Interviewer: The starting design is a nanobody against the bacterial small ribosomal subunit protein bS16, with residues numbered sequentially along each chain.

Target: MVKIRLTRVGAKNKPAYRIVAMDSREPRDGKHLEILGFYDPKTDPATIQLKEERILYWLSQGAQPTDTVLSILKRYGVWDKFLAMKKSAKSSA

Starting nanobody: QVQLQESGGGLVQAGGSLRLSCAASGRIFSIDSMGWYRQAPGKERELVATILSSGKPLYADSVRGRFTIARDNAKNTVYLQMNSLNPEDTAVYYCNANIQVPGGPLFTPYWGQGTQVTVSS

Co-folded model of the target and the binder:
Amino acid sequence: MVKIRLTRVGAKNKPAYRIVAMDSREPRDGKHLEILGFYDPKTDPATIQLKEERILYWLSQGAQPTDTVLSILKRYGVWDKFLAMKKSAKSSA
Amino acid sequence: QVQLQESGGGLVQAGGSLRLSCAASGRIFSIDSMGWYRQAPGKERELVATILSSGKPLYADSVRGRFTIARDNAKNTVYLQMNSLNPEDTAVYYCNANIQVPGGPLFTPYWGQGTQVTVSS
């Protein structure tokens, strides 16, 4: 199973995160399949960078976002795009 | 610095049409997706339509068949043709674009300030 999760980067006491697609059997600091974005909660507003179409691809393949990633995807509008993409594919069938 | 500027909102009678435009300006290397969300008072923001970098349009069920999204990549502009409007379409419409700036490796989501659409019965 593929998960979409945060992996911590940056210096001690200055956490920032990559958003990654990752096999669920890997350790949390193990090999990732693809880097999908960057998230730094320390700024106001938080810094966010997203490979939106790659996120949508992995979601369409059944990848499961962690609760934290799901919150990010909803906040920045990506989750709604995924839901619309699913309904579009279903309607054209 | 990147900015999104919406235009074309206003008051319209039920059954009428409006065309929204949104132009992205500033230091832009490429644009991944462009689209529209809307928010009515007391409701959550919802997707209206988006057009992916591939050119594929995605629509919310509530607007499919009535609204048409198109983008002009030469002008970094997205358009929303809104036909057969009804009072339930009344909301603030926000432009959204996922934009890569020069020198940056990834895309950042940007939002406009919003344009009011009011559909009277």

How does it sit?

Designer: All structures and binding changes here are computed, and none is confirmed by measurement. The binder's CDR1 and CDR2 face the target's acidic E52 and E53, while CDR3 lies along the stretch from I48 to K51. The framework joins in: binder R45 hydrogen-bonds to the backbone of target K74 and R75, Y37 and L47 rest against target K81, and D61 forms a salt bridge with target K87. This design is our initial reference.

Interviewer: Binder S53 hydrogen-bonds to target E53, and binder P109 rests on target I48 and Y76. If I introduce S53->N and P109->Y, does binding go down?

Designer: No, it is predicted to hold about steady, so the reference stays. Y109 adds contact with target L50 and a hydrogen bond to E52. N53 only grazes target E53, though binder S54 takes over the bonding, and some contacts with target K81 and G37 disappear. Gains and losses may cancel.

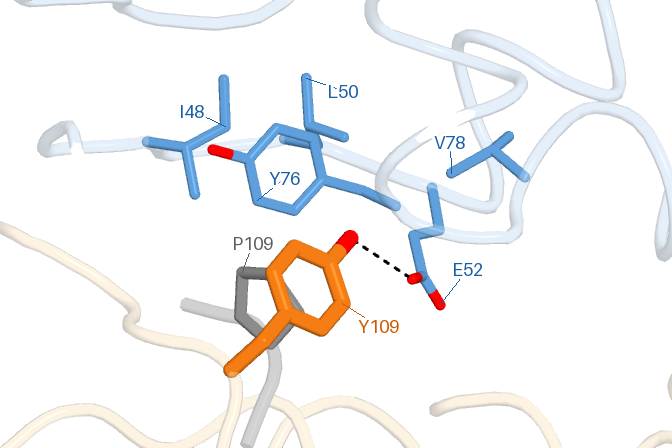
P109->Y near target I48, L50, E52 and Y76, with the old side chain gray, the new one orange and target residues blue. In every panel, a dashed line is a polar contact in that particular model; the text follows the consensus of the predictions, so the two can differ.

Interviewer: Binder S53 holds target E53 through both backbone and side chain. Does S53->K improve affinity?

Designer: No, predicted affinity is about the same, and we keep serine. The lysine retains the backbone hydrogen bond but forms no salt bridge, despite the opposite charge nearby.

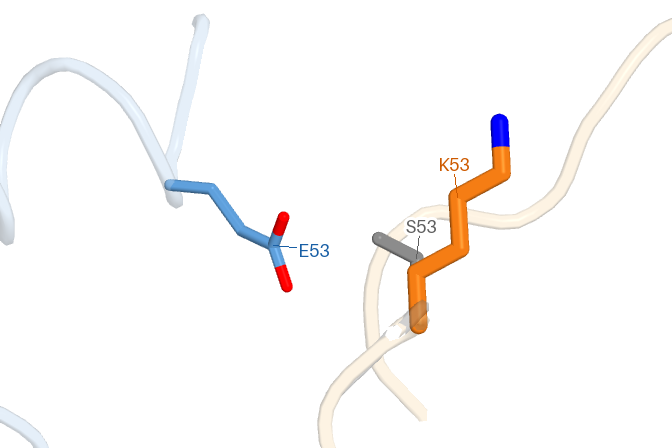
S53->K beside target E53.

Interviewer: Binder S33 hydrogen-bonds to target E52 and K81, and P109 still lies on I48 and Y76. Could S33->D with P109->L cost the binder some grip?

Designer: Yes, the predicted grip loosens greatly, and no reliable binding arrangement emerges. Aspartate may be repelled by target E52, but the leucine could also be responsible.

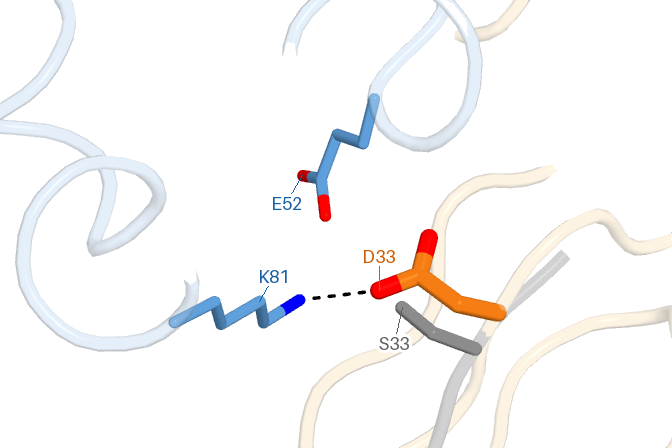
S33->D near target E52 and K81.

Interviewer: Binder D32 sits close to target E52 and E53, which share its charge. Should I prioritize D32->E?

Designer: Yes, predicted binding rises sharply, and this variant becomes the reference. The like charges remain, but E32 packs against both target glutamates and hydrogen-bonds to their backbone. One extra methylene apparently lets the carboxylate reach backbone NH groups, which are good partners for it even in an acidic patch.

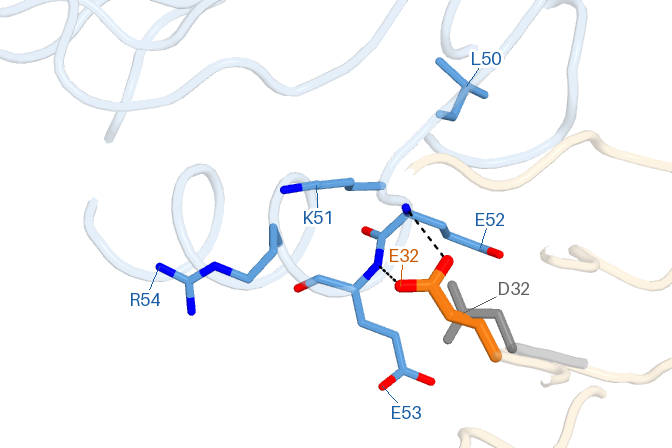
D32->E beside target L50 through R54.

Interviewer: Binder L52 only brushes target E53 and L56, and binder N98 hydrogen-bonds to the backbone of target L50. Tell me whether L52->M with N98->H affects binding.

Designer: It seems to: predicted binding improves, and both replacements enter the reference. M52 settles against target E53 and H98 against E52, while the bonds from position 98 to target L50 and from binder N96 to target K81 go. Better packing may outweigh those losses, though this variant cannot divide the credit.

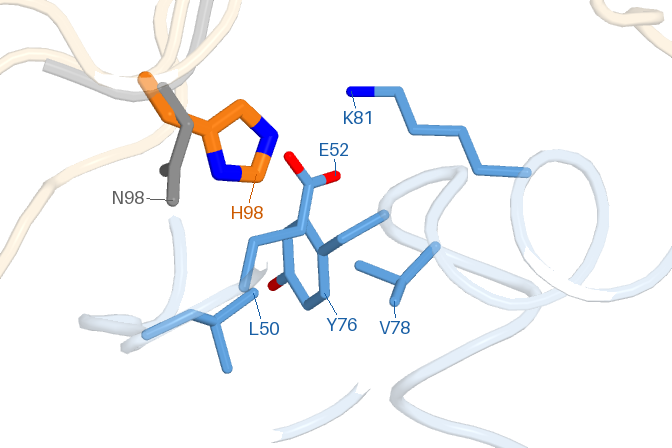
N98->H among target L50, E52, Y76, V78 and K81.

Interviewer: In this reference, binder S53 still has both bonds to target E53. Summarise the consequence of S53->K here.

Designer: Reduced binding is predicted, so serine stays. The lysine now hardly reaches target E53, and a new hydrogen bond from binder T50 to target K81 does not compensate. Earlier the same replacement kept its backbone bond, which may explain why it was tolerated then.

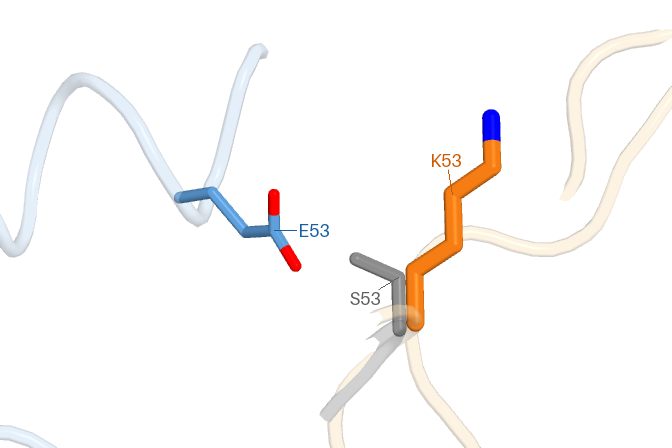
S53->K next to target E53.

Interviewer: Binder E32 bonds to the backbone of target E52 and E53, and binder N96 just skims target K81. If I introduce E32->M and N96->Q, does binding go down?

Designer: Yes, predicted binding drops steeply, with no dependable placement on the target. Methionine has the length but lacks the carboxylate for those backbone bonds. That is a plausible cause, although Q96 may contribute.

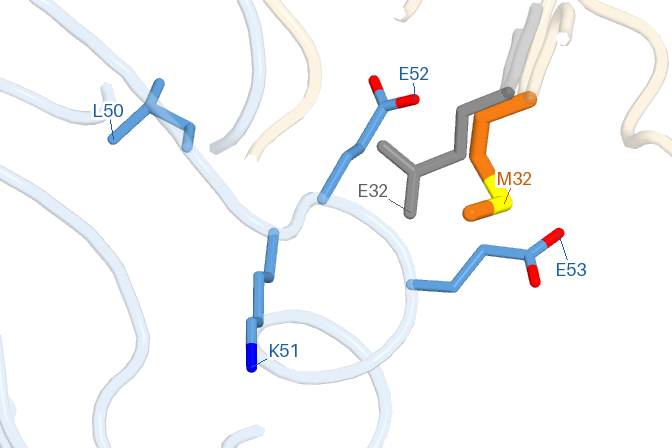
E32->M beside target L50, K51, E52 and E53.

Interviewer: Binder T50 packs against target K81. Does T50->Y improve affinity?

Designer: No, predicted affinity drops, and threonine remains. Y50 keeps the packing and hydrogen-bonds to the backbone of target K81, and binder N96 regains its bond to that lysine. However, binder L47 loses a backbone hydrogen bond to target D80. The bulky ring may shift how the framework sits.

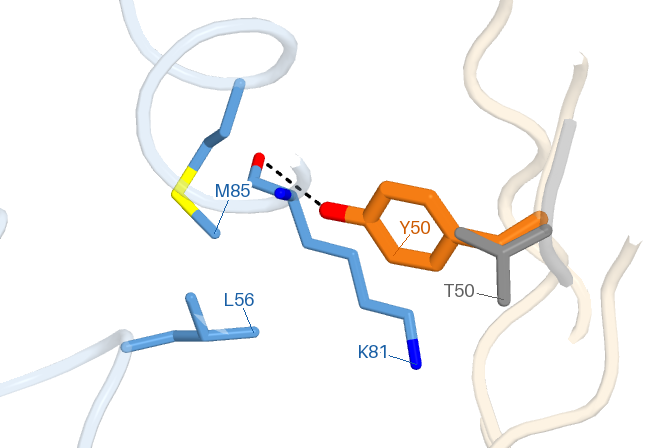
T50->Y near target L56, K81 and M85.

Interviewer: Binder T108 makes only glancing contact with target I48 and Q49. Could T108->I cost some grip?

Designer: No, the modelled grip tightens, and I108 joins the reference. Its own contacts are just as faint, so they don't explain the gain. Binder P105 now packs against target K51, which suggests an indirect effect on the shape of CDR3.

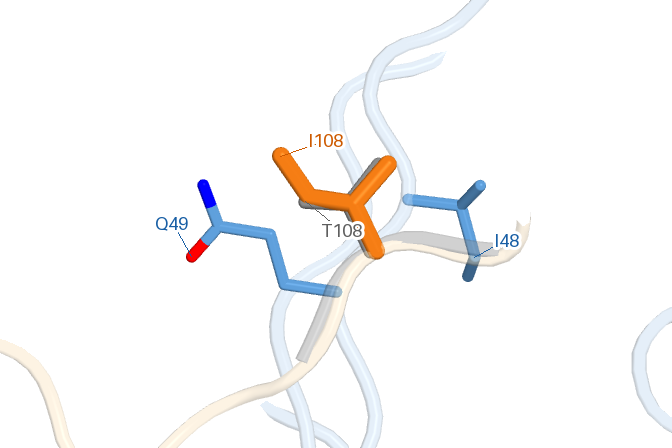
T108->I beside target I48 and Q49.

Interviewer: Binder G104 has no consistent target contact, and binder F107 makes a backbone-to-backbone hydrogen bond with target L50. Should I prioritize G104->S with F107->Y?

Designer: There is no particular reason to, since predicted binding is essentially unchanged, and neither is kept. S104 finds no steady partner either, and Y107 preserves the backbone bond, which needs no particular side-chain group.

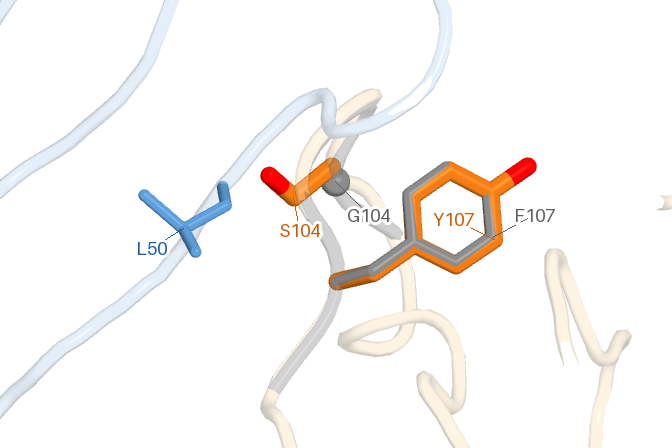
G104->S and F107->Y, with target L50.

Interviewer: Binder E32 packs on target E52 and E53 and bonds to their backbone. Tell me whether E32->D affects binding in this reference.

Designer: It seems to: predicted binding weakens greatly, so glutamate stays. D32 still touches target E53 but loses the backbone bonds, and binder P105 leaves target K51. The shorter side chain appears to suffer the repulsion without reaching the partners that offset it.

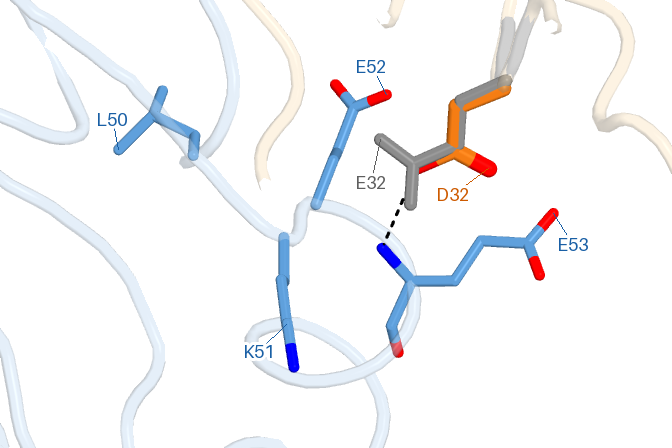
E32->D beside target L50, K51, E52 and E53.

Interviewer: Binder H98 lies against target E52. Summarise the consequence of H98->N.

Designer: Greatly reduced binding is predicted, and histidine stays. N98 hydrogen-bonds to target E52, but the ring's packing is gone, as is binder P105's contact with target K51. This isolates the histidine's value in the present reference, and suggests its fit matters more than that hydrogen bond.

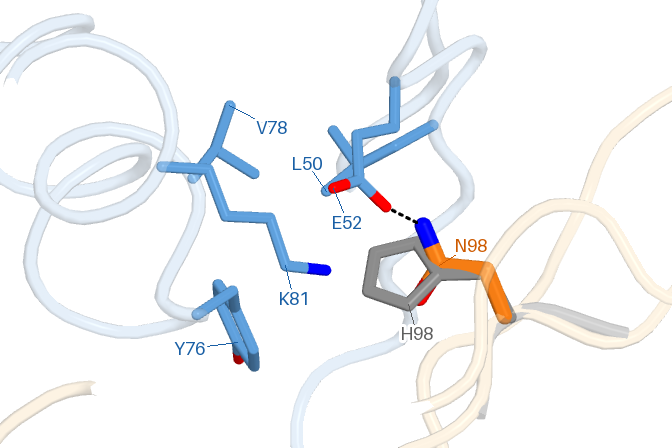
H98->N among target L50, E52, Y76, V78 and K81.

Interviewer: Alongside H98 on target E52, binder V101 rests on target Q49. If I introduce H98->R and V101->S, does binding go down?

Designer: Yes, predicted binding falls a long way, and the binder has no trustworthy position. Arginine may fit poorly where the compact ring sat, and serine offers less surface for packing than valine. Either could be the cause.

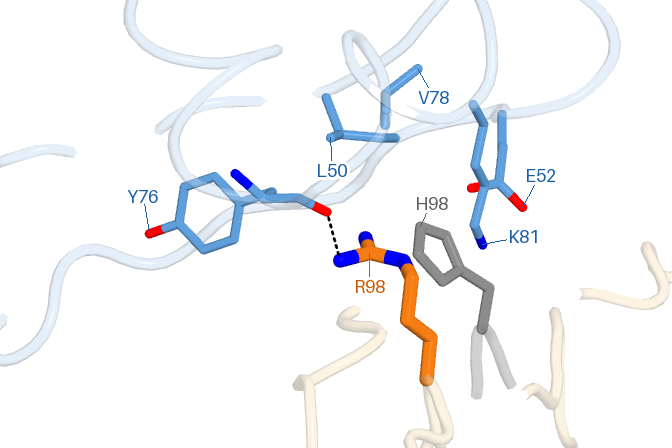
H98->R among target L50, E52, Y76, V78 and K81.

Interviewer: Binder E32 holds the backbone of target E52 and E53, and binder T50 now both packs on and hydrogen-bonds to target K81. Does E32->N with T50->Q improve affinity?

Designer: No, predicted affinity drops heavily, leaving no convincing complex. Asparagine removes the like charge, but it is as short as aspartate and probably misses the backbone. Q50 may also disturb the fit at target K81.

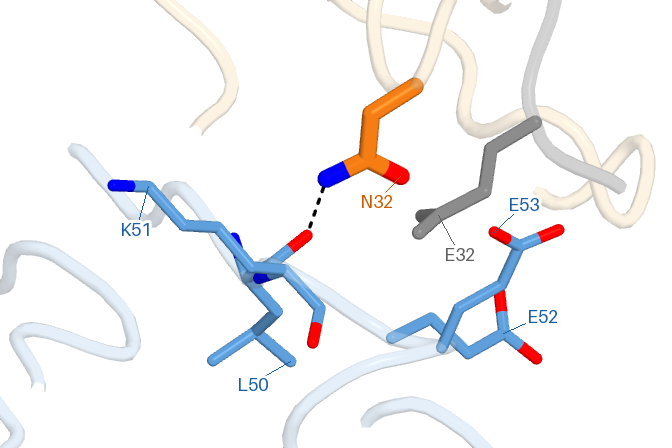
E32->N beside target L50, K51, E52 and E53.

Interviewer: Binder L58 lies across target K81, A84 and M85, and binder P109 against target I48 and Y76. Could L58->E with P109->R cost some grip?

Designer: Yes, the predicted grip loosens drastically, and the binder's placement becomes uncertain. Both replacements put charge into largely nonpolar contacts, where shedding water is likely costly. Their separate effects are unknown.

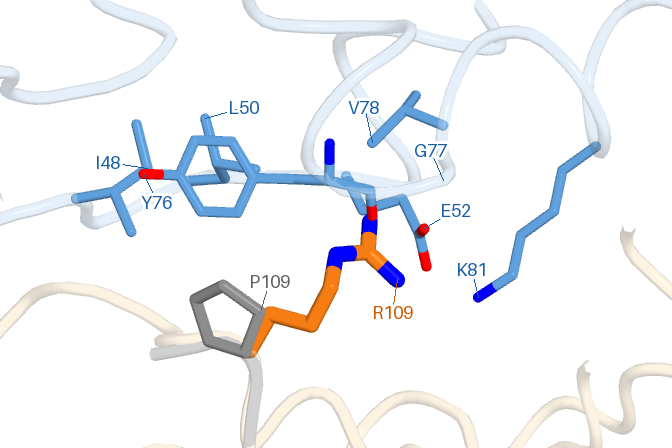
P109->R, laid onto the earlier design's pose, near target I48, L50, E52, Y76 and K81.

Interviewer: Binder S33 bridges target E52 and K81 with hydrogen bonds. Should I prioritize S33->Y?

Designer: No, deprioritize it; predicted binding falls severely, with no credible docked arrangement. Tyrosine keeps a hydroxyl but carries it on a large ring, far from where serine holds it. The site probably needs a small polar side chain.

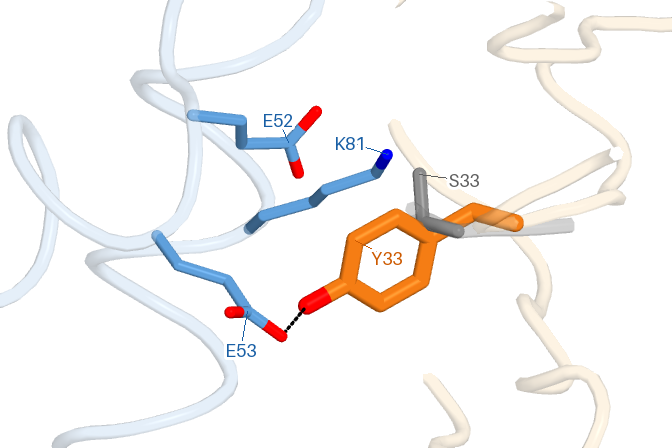
S33->Y near target E52, E53 and K81.

Interviewer: Binder E32 remains next to the negative charges of target E52 and E53, bonded to their backbone. Tell me whether E32->R affects binding.

Designer: It seems to: predicted binding weakens greatly, and we keep glutamate. R32 does form a salt bridge with target E53, and binder H98 gains a hydrogen bond to target E52. But position 32 loses its bonds to the backbone, and binder S53 loses its own backbone bond to target E53. That anchoring appears to be worth more than complementary charge.

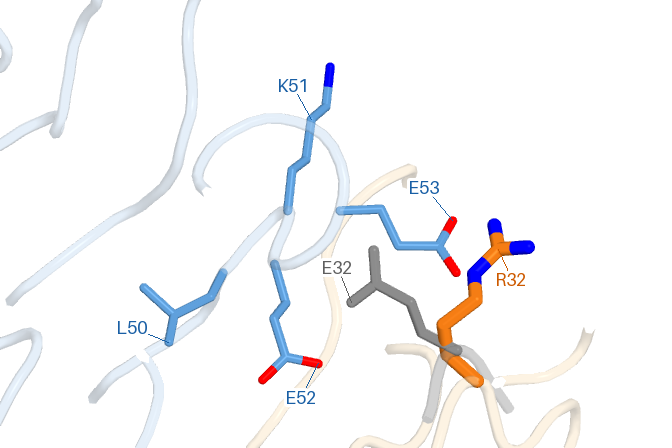
E32->R beside target L50, K51, E52 and E53.

Interviewer: Binder F107 pairs its backbone with that of target L50. Summarise the consequence of F107->Y alone.

Designer: Essentially unaltered binding is predicted, so phenylalanine stays. The backbone bond survives, while binder Y37 stops packing against target K81. The added hydroxyl appears to offer nothing.

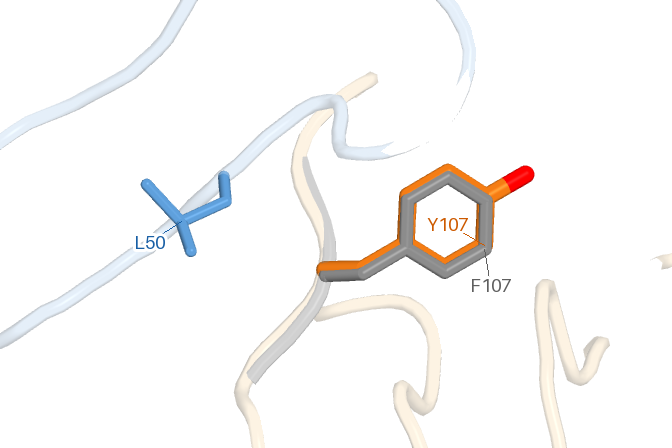
F107->Y beside target L50.

Interviewer: Which design comes out best overall?

Designer: The one carrying D32->E, L52->M, N98->H and T108->I. It is predicted to bind far better than the start, with a confidently modelled interface.

Its sequence: QVQLQESGGGLVQAGGSLRLSCAASGRIFSIESMGWYRQAPGKERELVATIMSSGKPLYADSVRGRFTIARDNAKNTVYLQMNSLNPEDTAVYYCNAHIQVPGGPLFIPYWGQGTQVTVSS

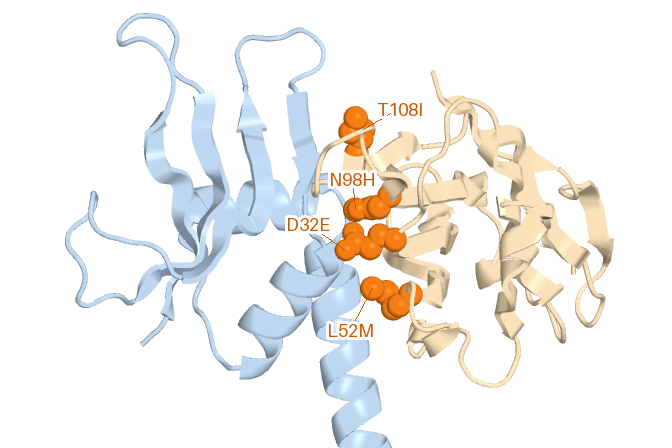
The whole final complex, with the target pale blue, the binder pale orange and side chains that differ from the start as orange spheres.

Interviewer: What does this target want from a binder?

Designer: The predictions favor a close fit around target E52 and E53. Binder position 32 needs glutamate, apparently for a carboxylate that reaches their backbone. Position 98 favors histidine packed against E52, and small serines at 33 and 53 supply hydrogen bonds. M52 rests on E53, though its own contribution is untested.

Around target K81, the favored binder keeps compact T50 and nonpolar L58, supported by framework Y37, R45, L47 and D61 along the neighboring surface. In CDR3, either phenylalanine or tyrosine at 107 maintains the backbone bond to target L50, P109 covers target I48 and Y76, and isoleucine at 108 seems to help indirectly.

The predictions argue against bulky rings at binder 33 or 50 and, less certainly, against charges at 58 and 109. They also argue against choosing residues by charge alone: neither lysine at 53 nor arginine at 32 improves predicted binding to this acidic patch.